# Nanobody variants against the chemotaxis protein CheW

Target, CheW from Paenibacillaceae: MLLEQTQFIEFQIDQERYAFYIEDVQEIIKIQVLKQFPHAIPYVKGVINLRGQIVPVVSLRGLFHYREVEPTKDTRIIFVNHNNSIIGVIVDEVQRVASFSTIQPPPEKVGDMKGSTFVGIGVAEDGLVAIIRIGQIL

Starting nanobody, numbered sequentially along the chain rather than by an antibody scheme: QVQLVESGGGLVQAGGSLRLSCVVSGSIPSNYHMGWYRQAPGKQRELVAAILRRGVALYVDSVKGRFTISKDNAKKTVYLQMNSLKPEDTADYFCNLAPGLNSEDGVWGQGTQVTVSS

The two are predicted to dock like this:
């Protein structure tokens, strides 16, 4: 049996570093025009048909109370699993596959957000990465 | 059943190049991604590069800029072009086909050894 290293998908919102567990990520695509529904919550940007399944797409900037910005060539939608459902999450840029030698408990605050929003803080050589799971932020 | 066969490994001097191939036999489900993993002796297996169904490529930082993952759908083959090889790249390299980036649900090849001498 081969041992598996815990790895993450690292991405950015407003140059702040975040990560999802790699096992939670189903697909990553470039931003595209989304079908809107009436009465959508502000951070819900629309839906996309992903292989016959209607998947809601949310703005992580909206969820984290950042100022919304226009998409760029680097803007991505990360599709993540949550309770046997898939949610698309808009991020500013996907950086890399990351691993961390140390994962610390989150501090009481990460920026303007409560630390309990995050699973932990990954320690990288060049900085800190906030680790999240979608279920803790919805 | 789906089977994966890796090839292209071998012994190469530091600074050299190798191209790994992973040939898929059987039917590839439309929602599967492909990745290259490596495992050095005594270390945990790590994802090195992945190419997602929609063509997005992802890399670990240690190989970014040196390695390139690509696929040829007609040949049912995924490639890993490895340039500027370093002794630290020495490992068994494995191809994986999985519905997400979670390797537990995927199919594995038998591996191909890459040895980079100084």
């Amino acid at each position: 049996m081969l041992l598996e290293q815990t790895q993450f998908i690292e991405f950015q919102i407003d140059q702040e570093r975040y990560a999802f567990y790699i096992e939670d990520v189903q697909e990553i695509i470039k931003i595209q025009v989304l079908k809107q529904f009436p009465h959508a919550i502000p951070y819900v940007k629309g839906v996309i048909n992903l292989r016959g399944q209607i998947v809601p797409v949310v703005s992580l900037r909206g969820l984290f109370h950042y100022r919304e910005v226009e998409p760029t060539k680097d803007t991505r939608i990360i599709f993540v699993n949550h309770n046997n459902s898939i949610i698309g999450v808009i991020v500013d840029e996907v950086q890399r596959v990351a691993s961390f030698s140390t994962i610390q408990p989150p501090p009481e605050k990460v920026g303007d957000m409560k630390g309990s929003t995050f699973v932990g803080i990954g320690v990288a050589e060049d900085g800190l990465v906030a680790i999240i799971r979608i279920g803790q932020i919805l | 059943q789906v089977q994966l066969v890796e090839s292209g490994g071998g012994l190469v001097q530091a600074g050299g190049s190798l191209r790994l191939s992973c040939v898929v036999s059987g039917s590839i489900p439309s929602n599967y991604h492909m990745g290259w993993y490596r495992q050095a002796p005594g270390k945990q297996r790590e994802l090195v590069a992945a190419i997602l169904r929609r063509g997005v490529a992802l890399y670990v930082d240690s190989v970014k800029g040196r390695f390139t993952i690509s696929k040829d759908n007609a040949k049912k083959t995924v490639y890993l072009q490895m340039n500027s090889l370093k002794p630290e790249d020495t490992a068994d390299y494995f191809c994986n086909l999985a519905p997400g980036l979670n390797s537990e649900d995927g199919v594995w090849g038998q591996g191909t050894q890459v040895t980079v001498s100084s």

All structures and binding outcomes here were estimated by computation, and none was measured.

## CDR1 and CDR2

The predicted outcome of p.Asn31Ile was a less stable complex than the starting design formed. The swap replaced a polar amide in CDR1 with a branched hydrocarbon. Neither nanobody could be placed reliably on CheW, so there were no contacts to explain the drop, and the starting sequence was kept.

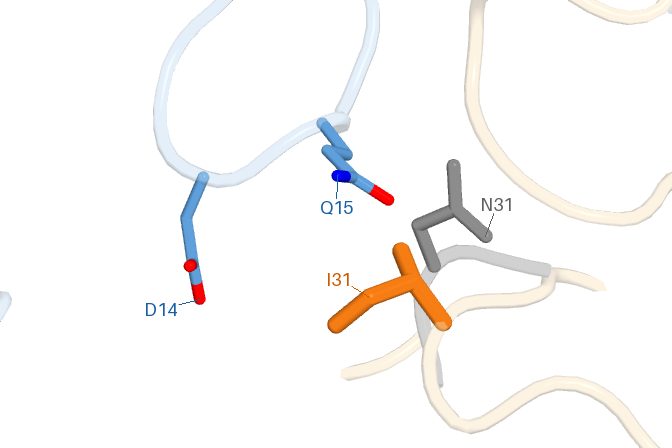
The p.Asn31Ile swap near target Asp14 and Gln15, with the old binder laid onto the new pose, the old side chain in gray, the new one in orange and target residues in blue. The close-ups each come from a single predicted structure, whose polar contacts are dashed; the text counts only contacts that most of the models share.

For p.Arg54Ser in CDR2, the computed binding verdict was a large improvement. With arginine here, the nanobody had no dependable placement. With serine it settled against a strand of CheW, where Ser54 hydrogen-bonded to target Glu27 through both backbone and side chain, and also to the backbone of target Ile28. A short hydroxyl side chain probably suited this site because it could reach the strand's polar groups at close range. Ser54 was carried forward.

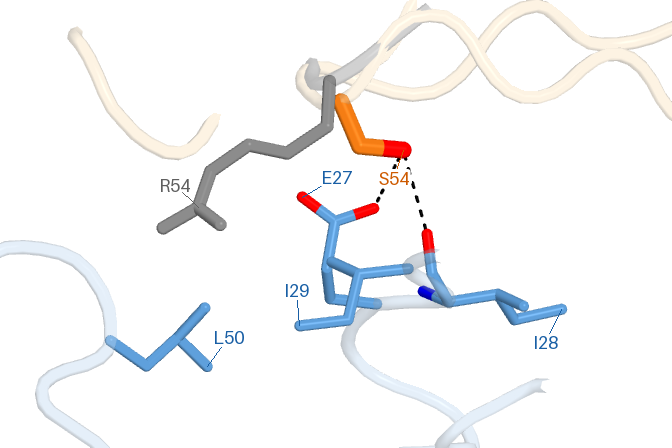
The p.Arg54Ser swap beside target Glu27, Ile28, Ile29 and Leu50.

In the variant combining p.Val56Ile, p.Tyr59His and p.Leu101Ile, predicted binding was about as strong as in the best design so far. In CDR2, Val56 had rested on target Ile28, and the longer isoleucine also reached target Lys30 and Arg76. His59 kept tyrosine's backbone-to-backbone hydrogen bond with target Val97. In CDR3, Ile101 added target Val25 to the Ile22 contact that leucine had made.

Elsewhere, binder Asn102 gained a hydrogen bond to target Gln7, but framework residues Gln44, Arg45 and Leu47 lost contacts with target Gln5 and Gln7. The gains and losses may have cancelled, and none of the swaps was kept.

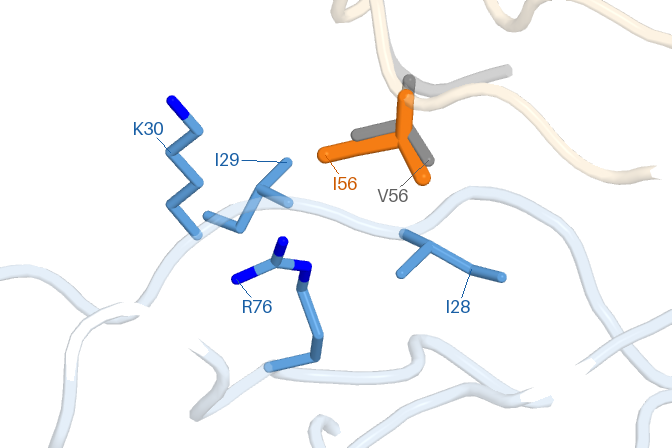
The p.Val56Ile swap with target Ile28, Ile29, Lys30 and Arg76.

Swapping in p.Ser54Val, p.Tyr59Trp and p.Leu101Glu together gave a much weaker predicted binder. The model no longer found a reliable pose. Valine removed the hydroxyl that had bonded to the target strand, tryptophan enlarged a residue whose backbone paired with target Val97, and glutamate put a charge where leucine had lain against the nonpolar target Ile22. This variant alone could not apportion the loss, and it was dropped.

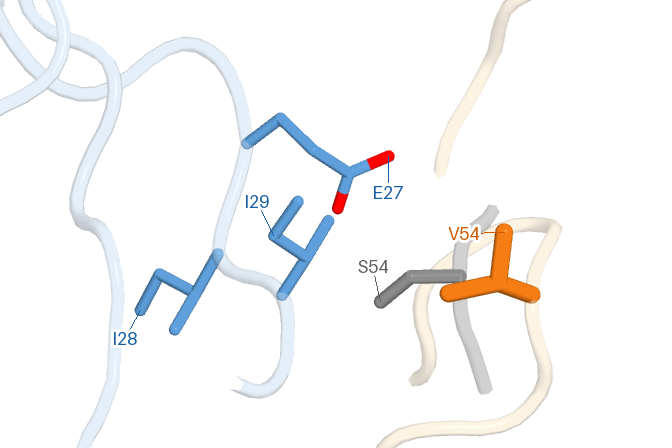
The p.Ser54Val swap near target Glu27, Ile28 and Ile29, with the variant laid onto the earlier design's pose.

The modelled outcome of p.Leu52Pro, p.Val56Ala and p.Ser103Arg was a greatly destabilized complex. Binder Leu52 had lain across target Glu27 and Ile28, Val56 had shared the Ile28 contact, and Ser103 in CDR3 had only grazed target Glu4. After the swaps, no placement was trustworthy. Proline may have distorted CDR2, and alanine offered less surface to cover target Ile28, though neither effect was isolated from that of the new arginine. All three swaps were discarded.

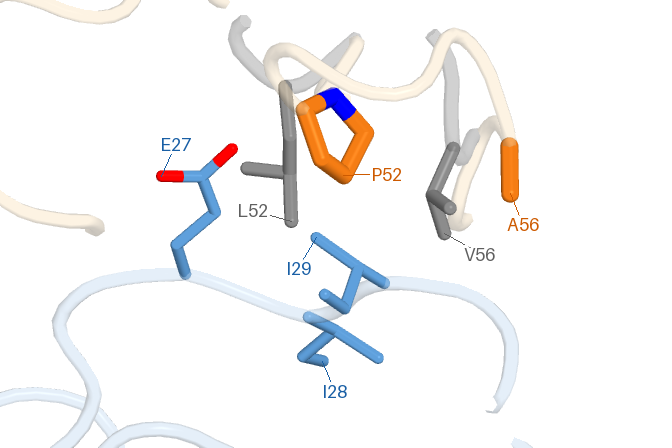
The p.Leu52Pro and p.Val56Ala swaps with target Glu27, Ile28 and Ile29.

## Around target Arg51 and the Ile22–Glu23 helix

For p.Ser30Gln in CDR1, the predicted binding verdict was roughly steady. Serine had only brushed target Arg51, and glutamine made no lasting contact with CheW. The position seemed too peripheral for this change to matter, and Ser30 stayed.

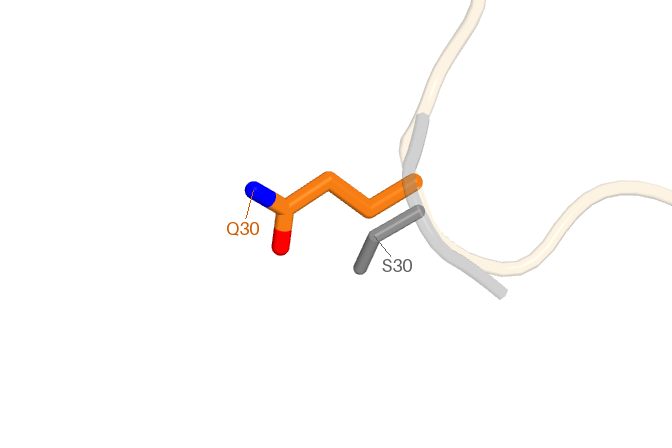
The p.Ser30Gln swap, with no target residue close enough to be drawn.

In the p.Asn31Tyr variant, the modelled association with CheW was much stronger than in the best design so far. Binder Asn31 had made only glancing contact with Arg51, in a target loop. Tyrosine lay against that arginine and hydrogen-bonded to target Glu27. Its ring offered a broad surface to the long arginine side chain and its hydroxyl could donate to a carboxylate, so either feature might have helped. Tyr31 joined Ser54 in the best design so far.

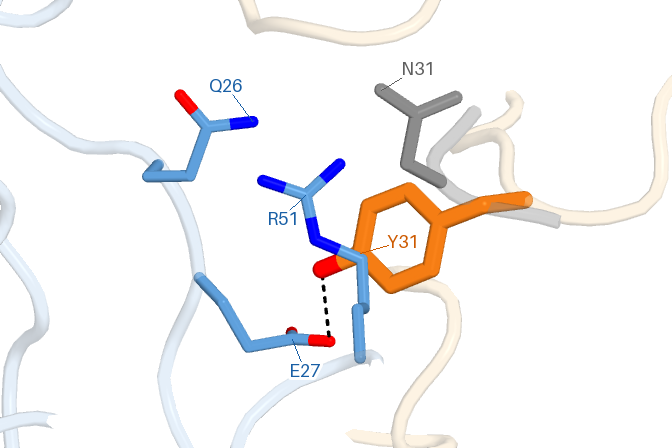
The p.Asn31Tyr swap with target Gln26, Glu27 and Arg51.

With p.Asn102Trp swapped into CDR3, the nanobody ended up a far weaker binder in the prediction. Asparagine had sat against target Ile22, whereas tryptophan lay against the neighboring Glu23. Binder Lys64 also came close to target Arg96, bringing positive charges together. The bulky ring may have shifted how the nanobody sat, with a cost beyond the swapped position. Asn102 was retained.

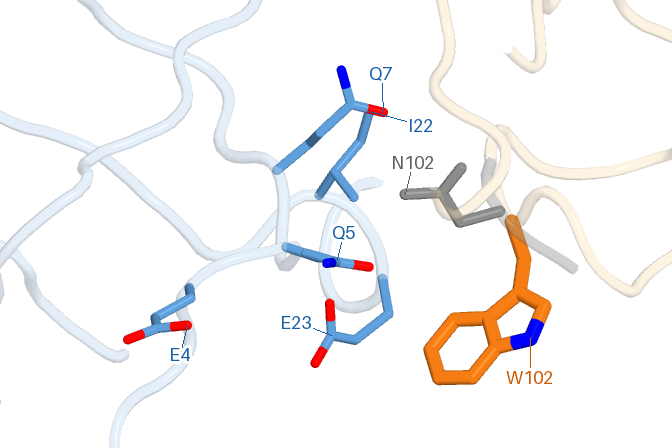
The p.Asn102Trp swap among target Glu4, Gln5, Gln7, Ile22 and Glu23.

The computed outcome of p.Tyr31Val was a complex of about unchanged stability. Valine lost tyrosine's hydrogen bond to target Glu27 but still pressed against target Arg51. This suggested that the benefit over asparagine came mainly from covering the arginine, and required neither a ring nor a hydroxyl. The similar isoleucine had fared worse earlier, but in a nanobody that still carried Arg54 and had no settled pose. Tyr31 remained in place.

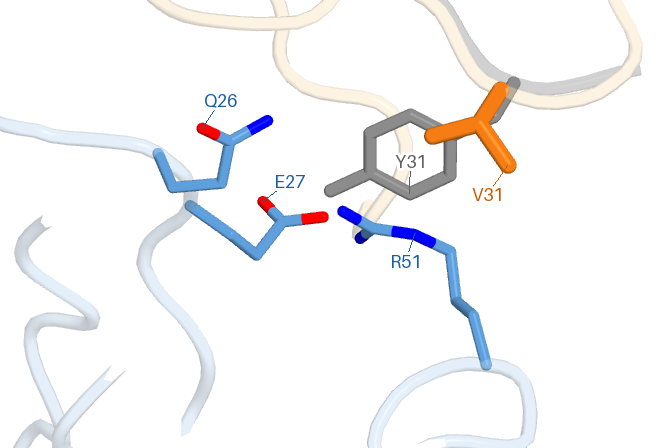
The p.Tyr31Val swap with target Gln26, Glu27 and Arg51.

## Along the target strand from Gln26 to Lys30

For p.Ser54Val on its own, the predicted binding verdict was much worse. Serine's hydrogen bonds to target Glu27 and the Ile28 backbone gave way to a model with no credible pose. Valine is only a little larger than serine, but it is branched and has no hydroxyl, so lost bonding or local crowding could have been responsible. This swap could have been enough to account for the earlier loss in the variant that also carried Trp59 and Glu101. Ser54 was kept.

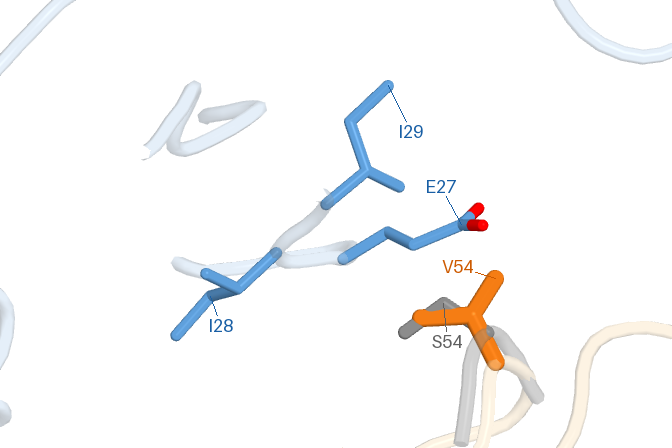
The p.Ser54Val swap beside target Glu27, Ile28 and Ile29.

In the variant carrying p.Arg53Glu, p.Val56Ile and p.Gly100Asn, binding was predicted to be stronger than in the best design so far. Binder position 53 only skimmed target Glu27, as either arginine or glutamate, so its contacts gave no reason for the charge reversal to help. Ile56 extended valine's contact with target Ile28 to Ile29. In CDR3, Gly100 had made no persistent contact, while asparagine rested against target Gln26.

Fuller coverage of the strand was a plausible cause, but no single swap could be credited, and Ile56 had already appeared in a combination that made little difference. All three swaps were carried forward.

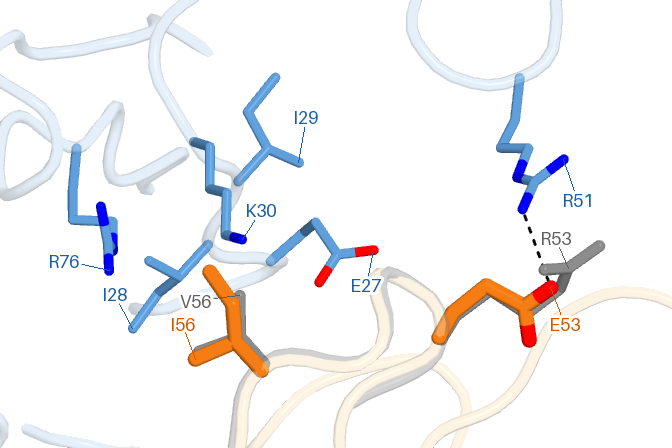
The p.Val56Ile and p.Arg53Glu swaps with target Glu27, Ile28, Ile29, Lys30, Arg51 and Arg76.

Swapping in p.Ser54Ile, p.Tyr59Phe and p.Pro99Thr left a much weaker predicted binder. Beforehand, binder Ser54 had hydrogen-bonded to target Glu27 and Ile28 and touched Ile29. The backbone of binder Tyr59 had bonded to target Val97, and that of Pro99 in CDR3 to target Gln26. Afterwards the nanobody could not be positioned with confidence. Ile54 was the leading suspect, given its resemblance to valine, although losing proline's rigidity may also have mattered. The variant was set aside.

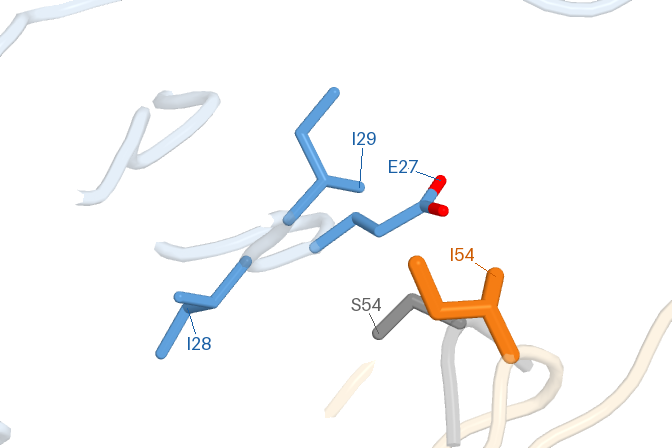
The p.Ser54Ile swap near target Glu27, Ile28 and Ile29.

## CDR2 beside target Val97

The predicted outcome of p.Tyr59Phe alone was an essentially unchanged complex. Phenylalanine preserved the main-chain hydrogen bond with target Val97, an interaction that did not involve tyrosine's hydroxyl. This made Phe59 an unlikely cause of the preceding loss. Tyr59 stayed.

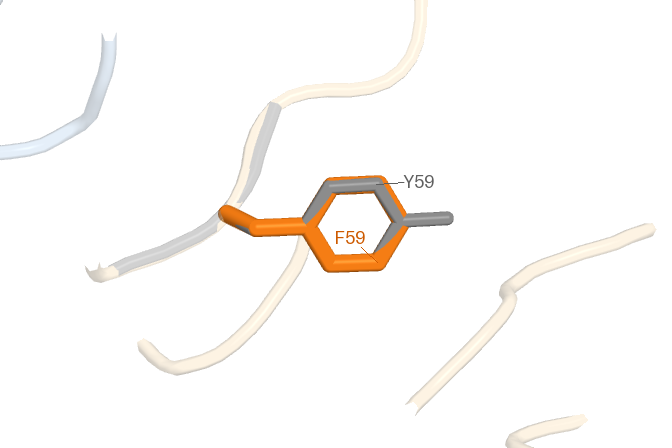
The p.Tyr59Phe swap, with no target residue near enough to be shown.

For p.Tyr59Trp, the modelled binding verdict was about steady. The backbone bond to target Val97 survived the larger ring. Binder Ile56 traded target Ile29 for Lys30 and Arg76, and binder Lys64 lost its hydrogen bond to the backbone of target Gln95, with little net effect. Position 59 appeared to contribute mainly through its backbone, and tyrosine was again retained.

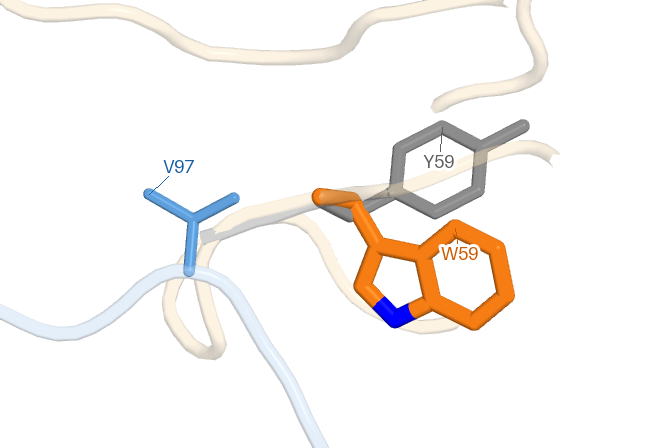
The p.Tyr59Trp swap next to target Val97.

## The loops around target Gln26

In the variant with p.His33Lys, p.Ser54Tyr and p.Pro99Asn, computed binding was weaker than in the best design so far. In CDR1, Lys33 kept histidine's hydrogen bond to the backbone of target Gln26, but lost the contact with target Glu27 and brought a positive charge near target Arg51. Tyr54 lay against target Glu27, Ile29 and Leu50 without serine's hydrogen bonds. Asn99 lost proline's backbone bond to target Gln26 and only brushed that residue and Arg51.

Binder Glu53 gained a backbone hydrogen bond to target Glu27, but binder Tyr31 lost its bond there, and binder Glu46 and Ile56 lost contact with target Gln5 and Ile29, respectively. Repulsion and lost hydrogen bonds probably outweighed the new contacts. Because a pose survived with Tyr54, size alone seemed not to explain the other results at that position. None of these swaps was kept.

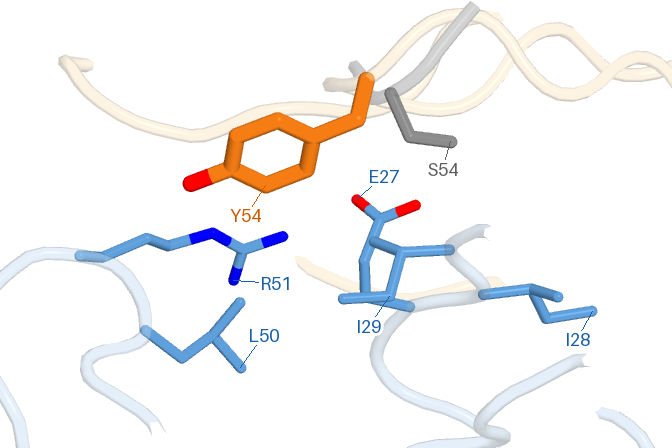
The p.Ser54Tyr swap with target Glu27, Ile28, Ile29, Leu50 and Arg51.

With p.Asn100Val swapped in, the nanobody was expected to bind far more weakly. Asparagine had rested against target Gln26, while valine left no well-defined pose. Glycine had supported a pose without any steady contact here, so losing the Gln26 contact was an incomplete explanation. Glycine and asparagine both readily adopt backbone turns that valine resists, and the shape of CDR3 may have been what suffered. Asn100 was retained.

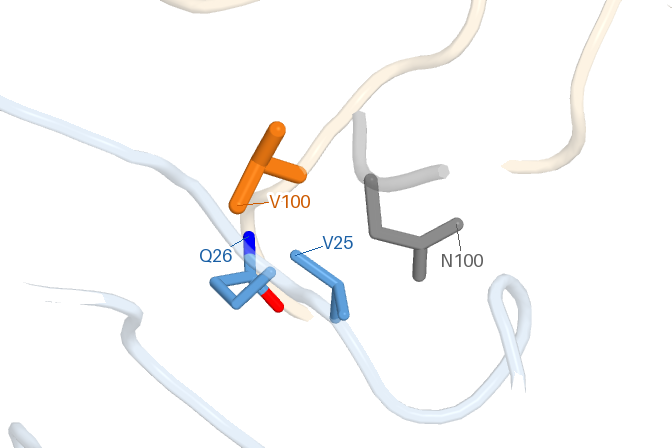
The p.Asn100Val swap near target Val25 and Gln26, with the variant laid onto the earlier design's pose.

## What CheW wants from a binder

The best design overall carried p.Asn31Tyr, p.Arg53Glu, p.Arg54Ser, p.Val56Ile and p.Gly100Asn. It had a confidently modelled interface and was predicted to bind far better than the starting nanobody.

Final sequence: QVQLVESGGGLVQAGGSLRLSCVVSGSIPSYYHMGWYRQAPGKQRELVAAILESGIALYVDSVKGRFTISKDNAKKTVYLQMNSLKPEDTADYFCNLAPNLNSEDGVWGQGTQVTVSS

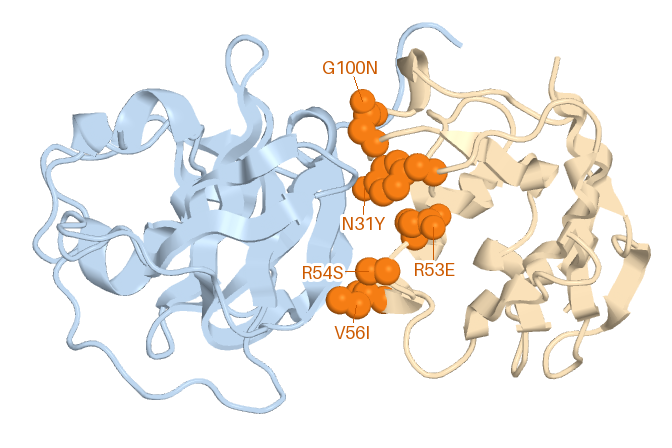
The whole final complex, with the target in pale blue, the binder in pale orange and the side chains that differ from the start as orange spheres.

The predictions favored close polar pairing with the target strand around Gln26, Glu27 and Ile28. Serine at binder position 54 was the clearest preference, and binder His33 and Pro99 added hydrogen bonds to target Gln26. Nonpolar side chains surrounded this center, with binder Leu52, Ile56 and Leu58 covering target Ile28, and binder Leu101 meeting target Ile9, Ile22 and Val25. At binder position 31, the predictions favored a side chain able to cover target Arg51, with tyrosine and valine about equal.

The modelled interface also extended onto the framework, although those positions were never varied. Binder Arg45 and Asp61 formed salt bridges with target Glu4 and Arg96, respectively, and the backbones of binder Arg45 and Leu47 bonded to target Gln5 and Gln7. Binder position 59 paired with target Val97 through its backbone and accepted each aromatic side chain tested alone, while position 30 seemed to matter little.

The predictions argued against arginine or valine at binder position 54, valine at 100 and tryptophan at 102. Less certainly, since these changes came only in combinations, they favored avoiding isoleucine or tyrosine at 54, a positive charge at 33 near target Arg51, proline at 52, alanine at 56, glutamate at 101 and the loss of Pro99.